Nanobody changes at the interface with the mannitol operon repressor

The target is the mannitol operon repressor from Pseudomonas syringae.

Target sequence: MISGQDNDKLRRLINEFHDESDRGCAVITICVLEEKLLELLEARVPKCSASELRNLAPLGRLSLSVDNAYLVGVLSERNRTEFKQLIKIRNMFAHKPLEGLSFLHHDIIHLCSKLILCDMVDELILEDARHRYVCSVVMLYLSLHHELEELERITELPDRGFVFED

Starting nanobody, numbered sequentially along the chain: QVKLQQSGGGLVQPGGSLRLSCAASESSLSFFLAGWYRQAPGNQRELVATILLDAYANYADSVKGRFTISRDNAKNTVYLQMNNLEPGDTAVYYCNLVRPVSSDGVESYWGQGTQVTVSS

In silico complex, binder last:
Amino acid sequence: MISGQDNDKLRRLINEFHDESDRGCAVITICVLEEKLLELLEARVPKCSASELRNLAPLGRLSLSVDNAYLVGVLSERNRTEFKQLIKIRNMFAHKPLEGLSFLHHDIIHLCSKLILCDMVDELILEDARHRYVCSVVMLYLSLHHELEELERITELPDRGFVFED
Amino acid sequence: QVKLQQSGGGLVQPGGSLRLSCAASESSLSFFLAGWYRQAPGNQRELVATILLDAYANYADSVKGRFTISRDNAKNTVYLQMNNLEPGDTAVYYCNLVRPVSSDGVESYWGQGTQVTVSS
Repeated sequence: MISGQDNDKLRRLINEFHDESDRGCAVITICVLEEKLLELLEARVPKCSASELRNLAPLGRLSLSVDNAYLVGVLSERNRTEFKQLIKIRNMFAHKPLEGLSFLHHDIIHLCSKLILCDMVDELILEDARHRYVCSVVMLYLSLHHELEELERITELPDRGFVFED
Repeated sequence: QVKLQQSGGGLVQPGGSLRLSCAASESSLSFFLAGWYRQAPGNQRELVATILLDAYANYADSVKGRFTISRDNAKNTVYLQMNNLEPGDTAVYYCNLVRPVSSDGVESYWGQGTQVTVSS
């Protein structure tokens, strides 16, 4: 269950998104989601070094980290798909700085139309690609936060002796 | 269970203003998305305005610049300030609040409706 204190953290994060340029919004939102994903991975796997955790979540390879989160059971297939779609949108903004991209650009609008979490509240979504994007980010963040509060750490497999009985 | 109580409607002349209120019986801080819908007789219900938490608002083109959605977390209340009202704004207005209940689930709550009538 998401508490009122958790909503205050989310409200502060949305205030950061609200005043950003379209490009800044895309970059900052993914950074926020990545941080939450790392929290999930760290809380899920057996205790390990920071170096070992980076094998699951290599710097610069967020899409791979998302796949690994799915494989260790902290990310649903639907949320994996959504996360990857959000990454794809961020990548267009980050990798094409001279093309004047915005949430009014046809290609960005098309990618935002494929987001699915915002459709869970589609009665409250006005047609606007940036608003669809931010809504899906918020929904994904809340989903990841809920999973973090409910997940159990994988137990390290203990060393076992051999048993030989007649 | 969450109950929503709406108030603030009524009869107003063209060009006038009204402020609609939607008070939640529980803390509104758990609601991440709120909105106002309206429905005129014979028409489909249409979305008028939405707000993510208390900062990120969006509006239907027909009301943009005239209507403002806002939220007072201390009073657990969502508002719709309606300025420069036109006869076409005549409708029953409904508030809607959404909260998460699981990693993949949400609950949606509706107010009882408030009549707004704009006529000379």

All structures and binding effects here are computed predictions, not measurements.

Does Y56R strengthen the binder's hold on the target?

Result: No, predicted binding gets weaker. In CDR2, Y56 lies against target H18, R130, H131 and V134 and hydrogen-bonds to R130. The mutant cannot be placed reliably, but losing an aromatic ring and bringing positive charge near target R130 are plausible penalties. The starting design remains the parent sequence, the best so far.

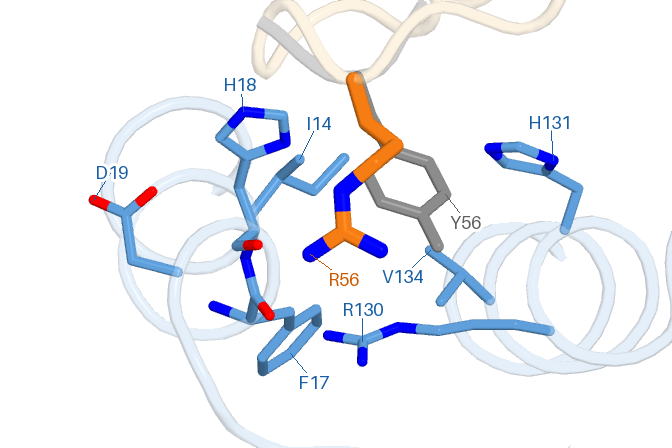
Y56R laid onto the earlier pose near target H18, R130, H131 and V134, with the old side chain gray, the new one orange and target residues blue. Each close-up shows one of several predicted models, with close polar atoms joined by dashes; the description keeps to bonds found in a majority of the models.

Relative to the parent sequence, is the F32W mutant a tighter or a looser binder?

Result: Looser, by prediction, so it is dropped. In CDR1, F32 rests on a hydrophobic patch of target V138, M139 and L142. No dependable pose emerges with tryptophan, which may be too bulky here.

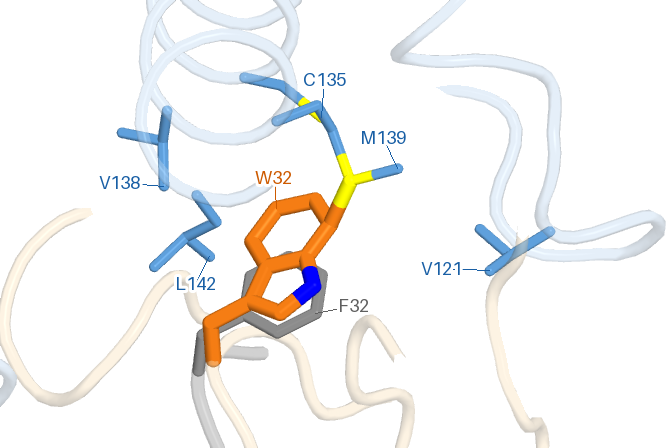
F32W beside target V138, M139 and L142.

Is the nanobody a worse binder after L29K/N58Y?

Result: No, it is predicted to bind about the same. Binder position 29 keeps its hydrogen bond to target N7, which runs through the backbone. Binder Y58 meets target D128 and H131, giving up asparagine's contact with L126 and hydrogen bond to H131. Binder L47 and N96 lose touch with target L126 and L124, respectively. Neither change is kept.

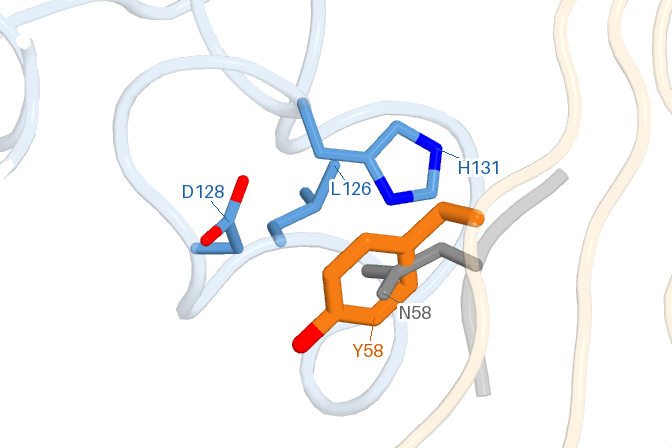
N58Y with target L126, D128 and H131.

Does Y56W raise binding?

Result: It does, in the prediction, and this mutant becomes the parent sequence. Tryptophan retains tyrosine's contacts with target H18, R130 and V134, leaves H131, and reaches I14, F17 and C25. Its hydrogen bond goes to target N15 instead of R130. The larger ring probably fills this partly hydrophobic pocket better. Binder L29 and F31 also gain backbone hydrogen bonds to target R11, and binder D54 bonds to target N15.

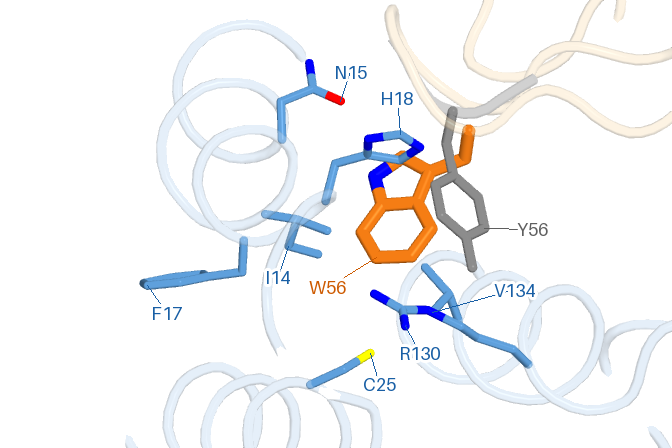
Y56W among target I14, F17, H18, C25 and V134.

With G105Q, would the binder hold the target more firmly?

Result: No, about as firmly as before in the model. Neither residue at this CDR3 position touches the target consistently, so the added amide apparently has nothing to engage. The salt bridge from binder D104 to target R78 disappears, and the change is set aside.

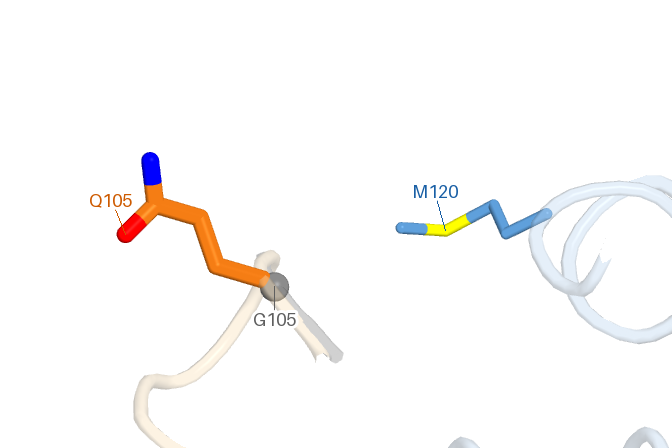
G105Q with target M120.

Does L52I/S103A cost anything in binding?

Result: No, it gains predicted binding, and both changes enter the parent sequence. Binder I52 touches target H131, V134, C135 and V138, just as leucine does. Binder A103 only grazes target H146, whereas serine also contacts and hydrogen-bonds to S143 and E147. These contacts do not explain the gain, and neither change can be credited alone.

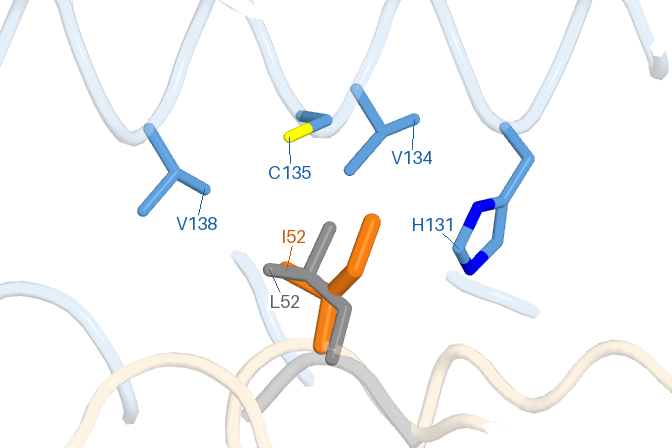
L52I against target H131, V134, C135 and V138.

Does L29Y strengthen the binder's grip?

Result: No, modelled binding weakens, and leucine stays. Binder L29 touches target G4 and R11, with backbone hydrogen bonds to N7 and R11. Tyrosine lies against G4 and N7 but loses R11. Binder F31 also loses its bond to target R11, and binder P100 parts from target I2. The ring may push CDR1 out of position.

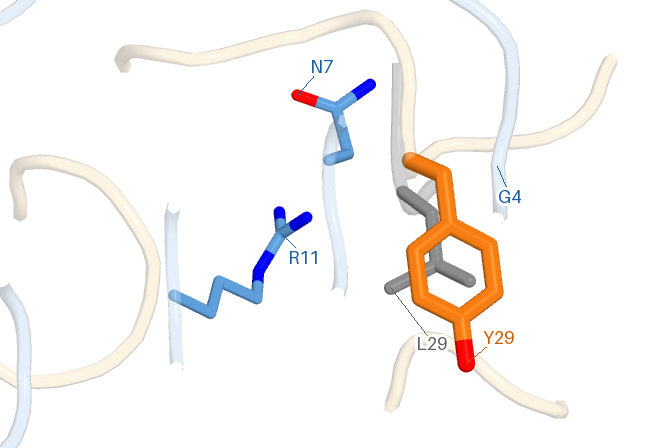
L29Y near target G4, N7 and R11.

Is the F31W/N58L mutant tighter or looser than the parent sequence?

Result: It is predicted to be looser and is discarded. Binder position 31 keeps its backbone bond to target R11, with no new contact from the larger ring. Binder L58 still meets target D128 and H131, but trades asparagine's contact and hydrogen bond with I125 for contact with L126. Binder I52 loses target V138, while binder W110 gains target E123. Either change could be responsible.

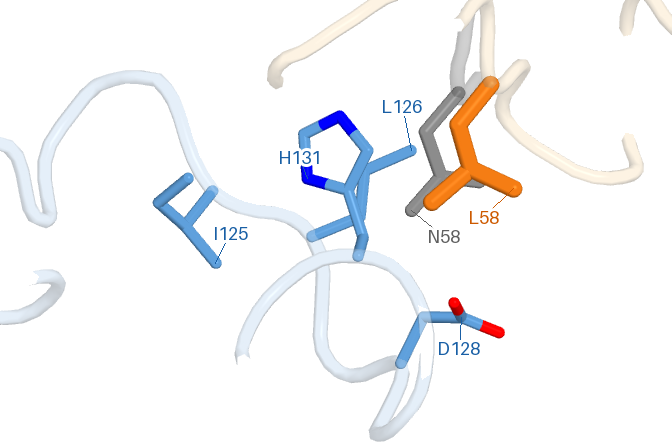
N58L beside target I125, L126, D128 and H131.

Is the binder worse after P100M?

Result: No, it is predicted to bind better, and M100 joins the parent sequence. Proline at this CDR3 position touches target I2 and L142, while methionine lies along M139, L142 and S143. Its long, flexible side chain plausibly covers more of the hydrophobic helix face that binder F32 also uses. Binder N58 gains a hydrogen bond to target D128, and binder V106 reaches target M120.

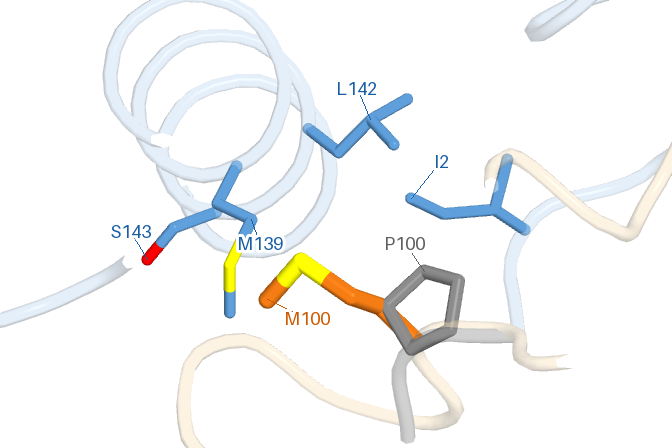
P100M with target I2, M139, L142 and S143.

Does A55G raise binding?

Result: It doesn't; computed binding is flat, and alanine stays. In CDR2, A55 nestles against target N15 and H18, whereas glycine makes a backbone hydrogen bond to N15. Other shifts may offset each other: binder T50 gains a hydrogen bond to target H131, for example, while binder W56 loses its own.

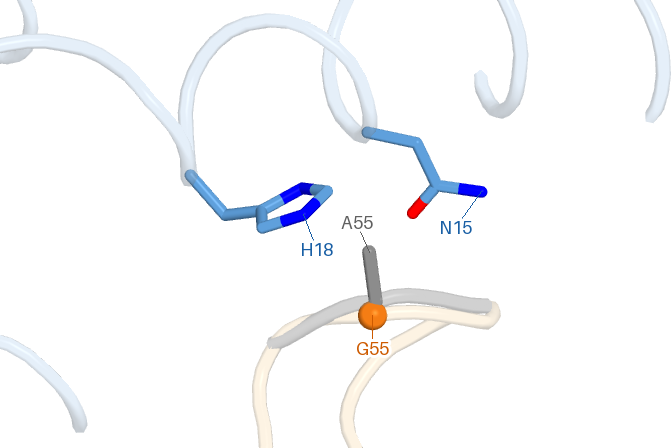
A55G next to target N15 and H18.

Would a binder carrying N58A hold on more firmly?

Result: No, its predicted hold is about the same. Binder N58 touches target L126, D128 and H131 and hydrogen-bonds to D128, while alanine keeps only the H131 contact. That bond seems to add little, perhaps because water is an equally good partner. The parent sequence stands.

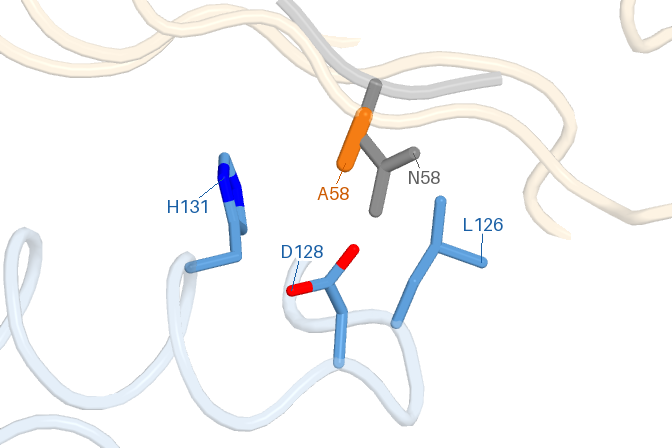
N58A near target L126, D128 and H131.

Does W56Y/A103S cost any binding?

Result: Yes, predicted binding falls, so neither reversion is kept. Binder Y56 lacks tryptophan's contacts with target F17 and C25, and binder L29 and F31 lose their backbone bonds to target R11. Binder S103 retains the backbone bonds to target R78 and S143 that alanine now makes, and adds a hydrogen bond to E147. The decline fits the earlier advantage of tryptophan alone, though serine may contribute.

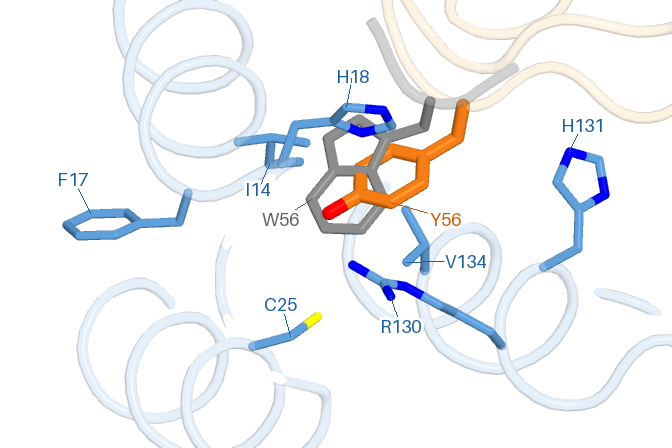
W56Y among target I14, F17, H18, C25 and V134.

Does S102T strengthen binding?

Result: No, predicted binding stays roughly where it is. Serine and threonine at this CDR3 position both merely brush target H146, so the extra methyl group probably buries little surface. Hydrogen bonds from binder W56 to target H131 and binder N58 to target D128 drop out. The change is not retained.

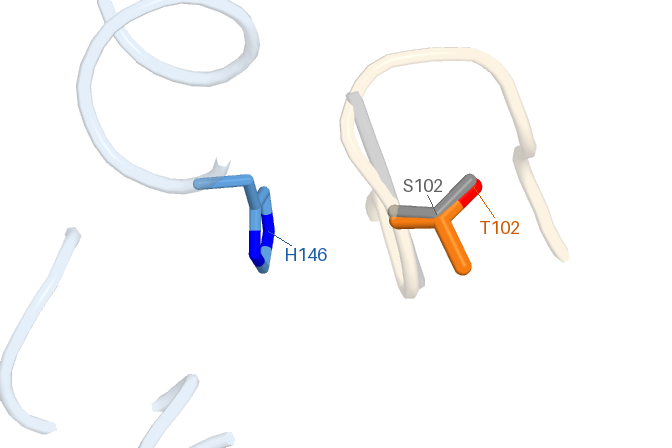
S102T beside target H146.

Compared with the parent sequence, is L33F/T50N tighter or looser?

Result: Neither; expected affinity is about equal, and the pair is left out. Binder F33 keeps leucine's contacts with target V121 and I125 but loses L124. Binder N50 hydrogen-bonds to target H131, which threonine only skims. Framework Y37 gains a bond to target D122 while losing E123 and L124, suggesting an even exchange overall.

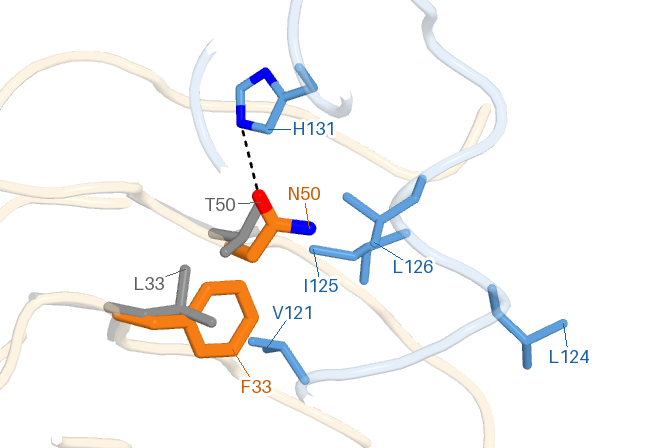
L33F/T50N with target V121, L124, I125 and H131.

Is the nanobody a worse binder after S30R/I52R?

Result: Yes, it is predicted to bind far worse and is rejected. Binder S30 has only glancing contact with target N7, while binder I52 sits against target H131, V134 and C135. The mutant has no trustworthy pose. A long, charged side chain on that largely nonpolar surface is a likely cause, but the changes are not tested separately.

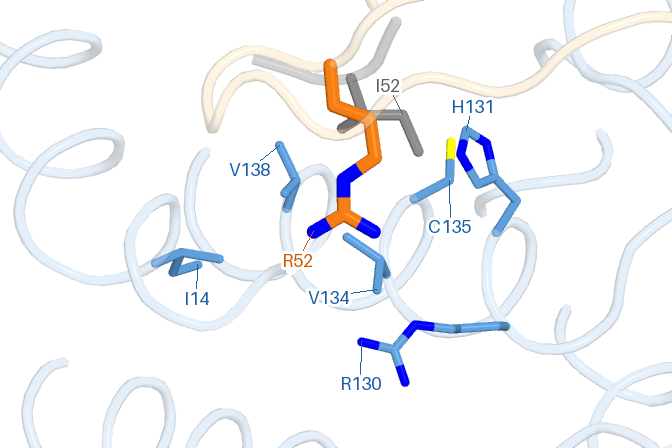
I52R laid onto the earlier pose near target H131, V134, C135 and V138.

With F32L/A55L, would the binder hold the target more firmly?

Result: No, far less firmly in the prediction, and the parent sequence is retained. Binder L32 keeps target M139 and L142 but lacks phenylalanine's reach to V138. Binder L55 still touches target N15 and H18 and adds a backbone bond to H18. However, binder D54 loses its hydrogen bonds to target N15, and binder F31 its bond to target R11. An underfilled patch, crowding in CDR2 or both could account for the drop.

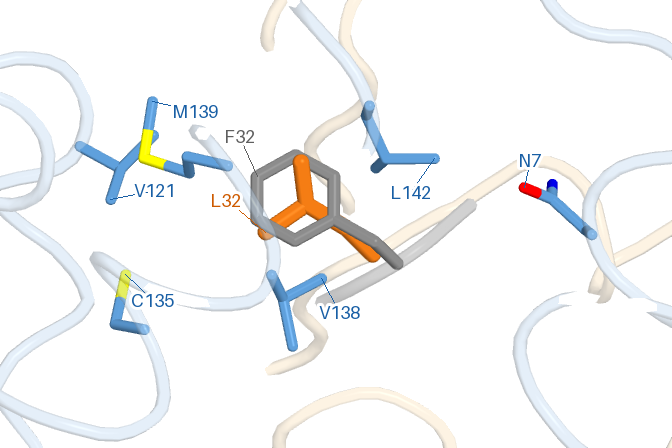
F32L near target V138, M139 and L142.

The best design overall carries L52I/Y56W/P100M/S103A and is predicted to bind far better than the start, with a confidently modelled interface.

Final sequence: QVKLQQSGGGLVQPGGSLRLSCAASESSLSFFLAGWYRQAPGNQRELVATIILDAWANYADSVKGRFTISRDNAKNTVYLQMNNLEPGDTAVYYCNLVRMVSADGVESYWGQGTQVTVSS

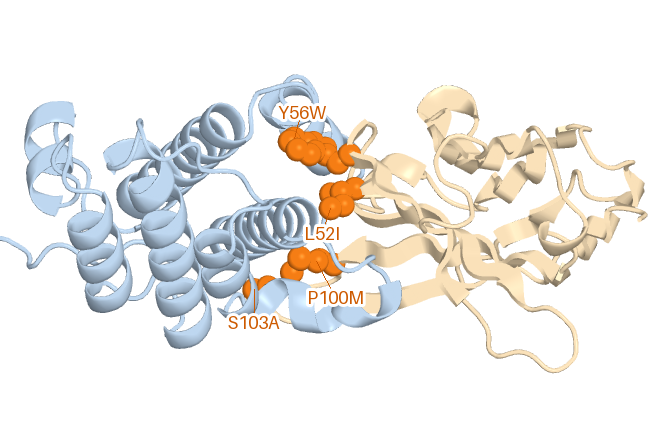
The whole final complex, with the target pale blue, the binder pale orange and side chains that differ from the start as orange spheres.

Against this target, the predictions favor well-fitted hydrophobic side chains along its helices. The clearest preferences are tryptophan at binder position 56, reaching target I14, F17 and C25, and methionine at binder position 100, covering target M139 and L142. Phenylalanine is preferred at binder position 32, against target V138, M139 and L142. Aliphatic I52 and small A103 in the binder are favored as a pair, with their separate contributions unknown.

Around this core, the favored model keeps the backbone of binder L29 and F31 bonded to target R11, and binder D54 engaged with target R11 and N15. Binder L33, Y37 and L47 gather around target L124. The changes tried at binder positions 102 and 105, like N58A and A55G, make little predicted difference.

The predictions argue against arginine at binder position 56, tryptophan at 32 and tyrosine at 29. They also disfavor F31W/N58L and, most strongly, S30R/I52R and F32L/A55L. The likely lesson is to keep charge off the nonpolar helix surfaces, match side-chain size to each patch, and preserve the hydrogen bonds to target R11.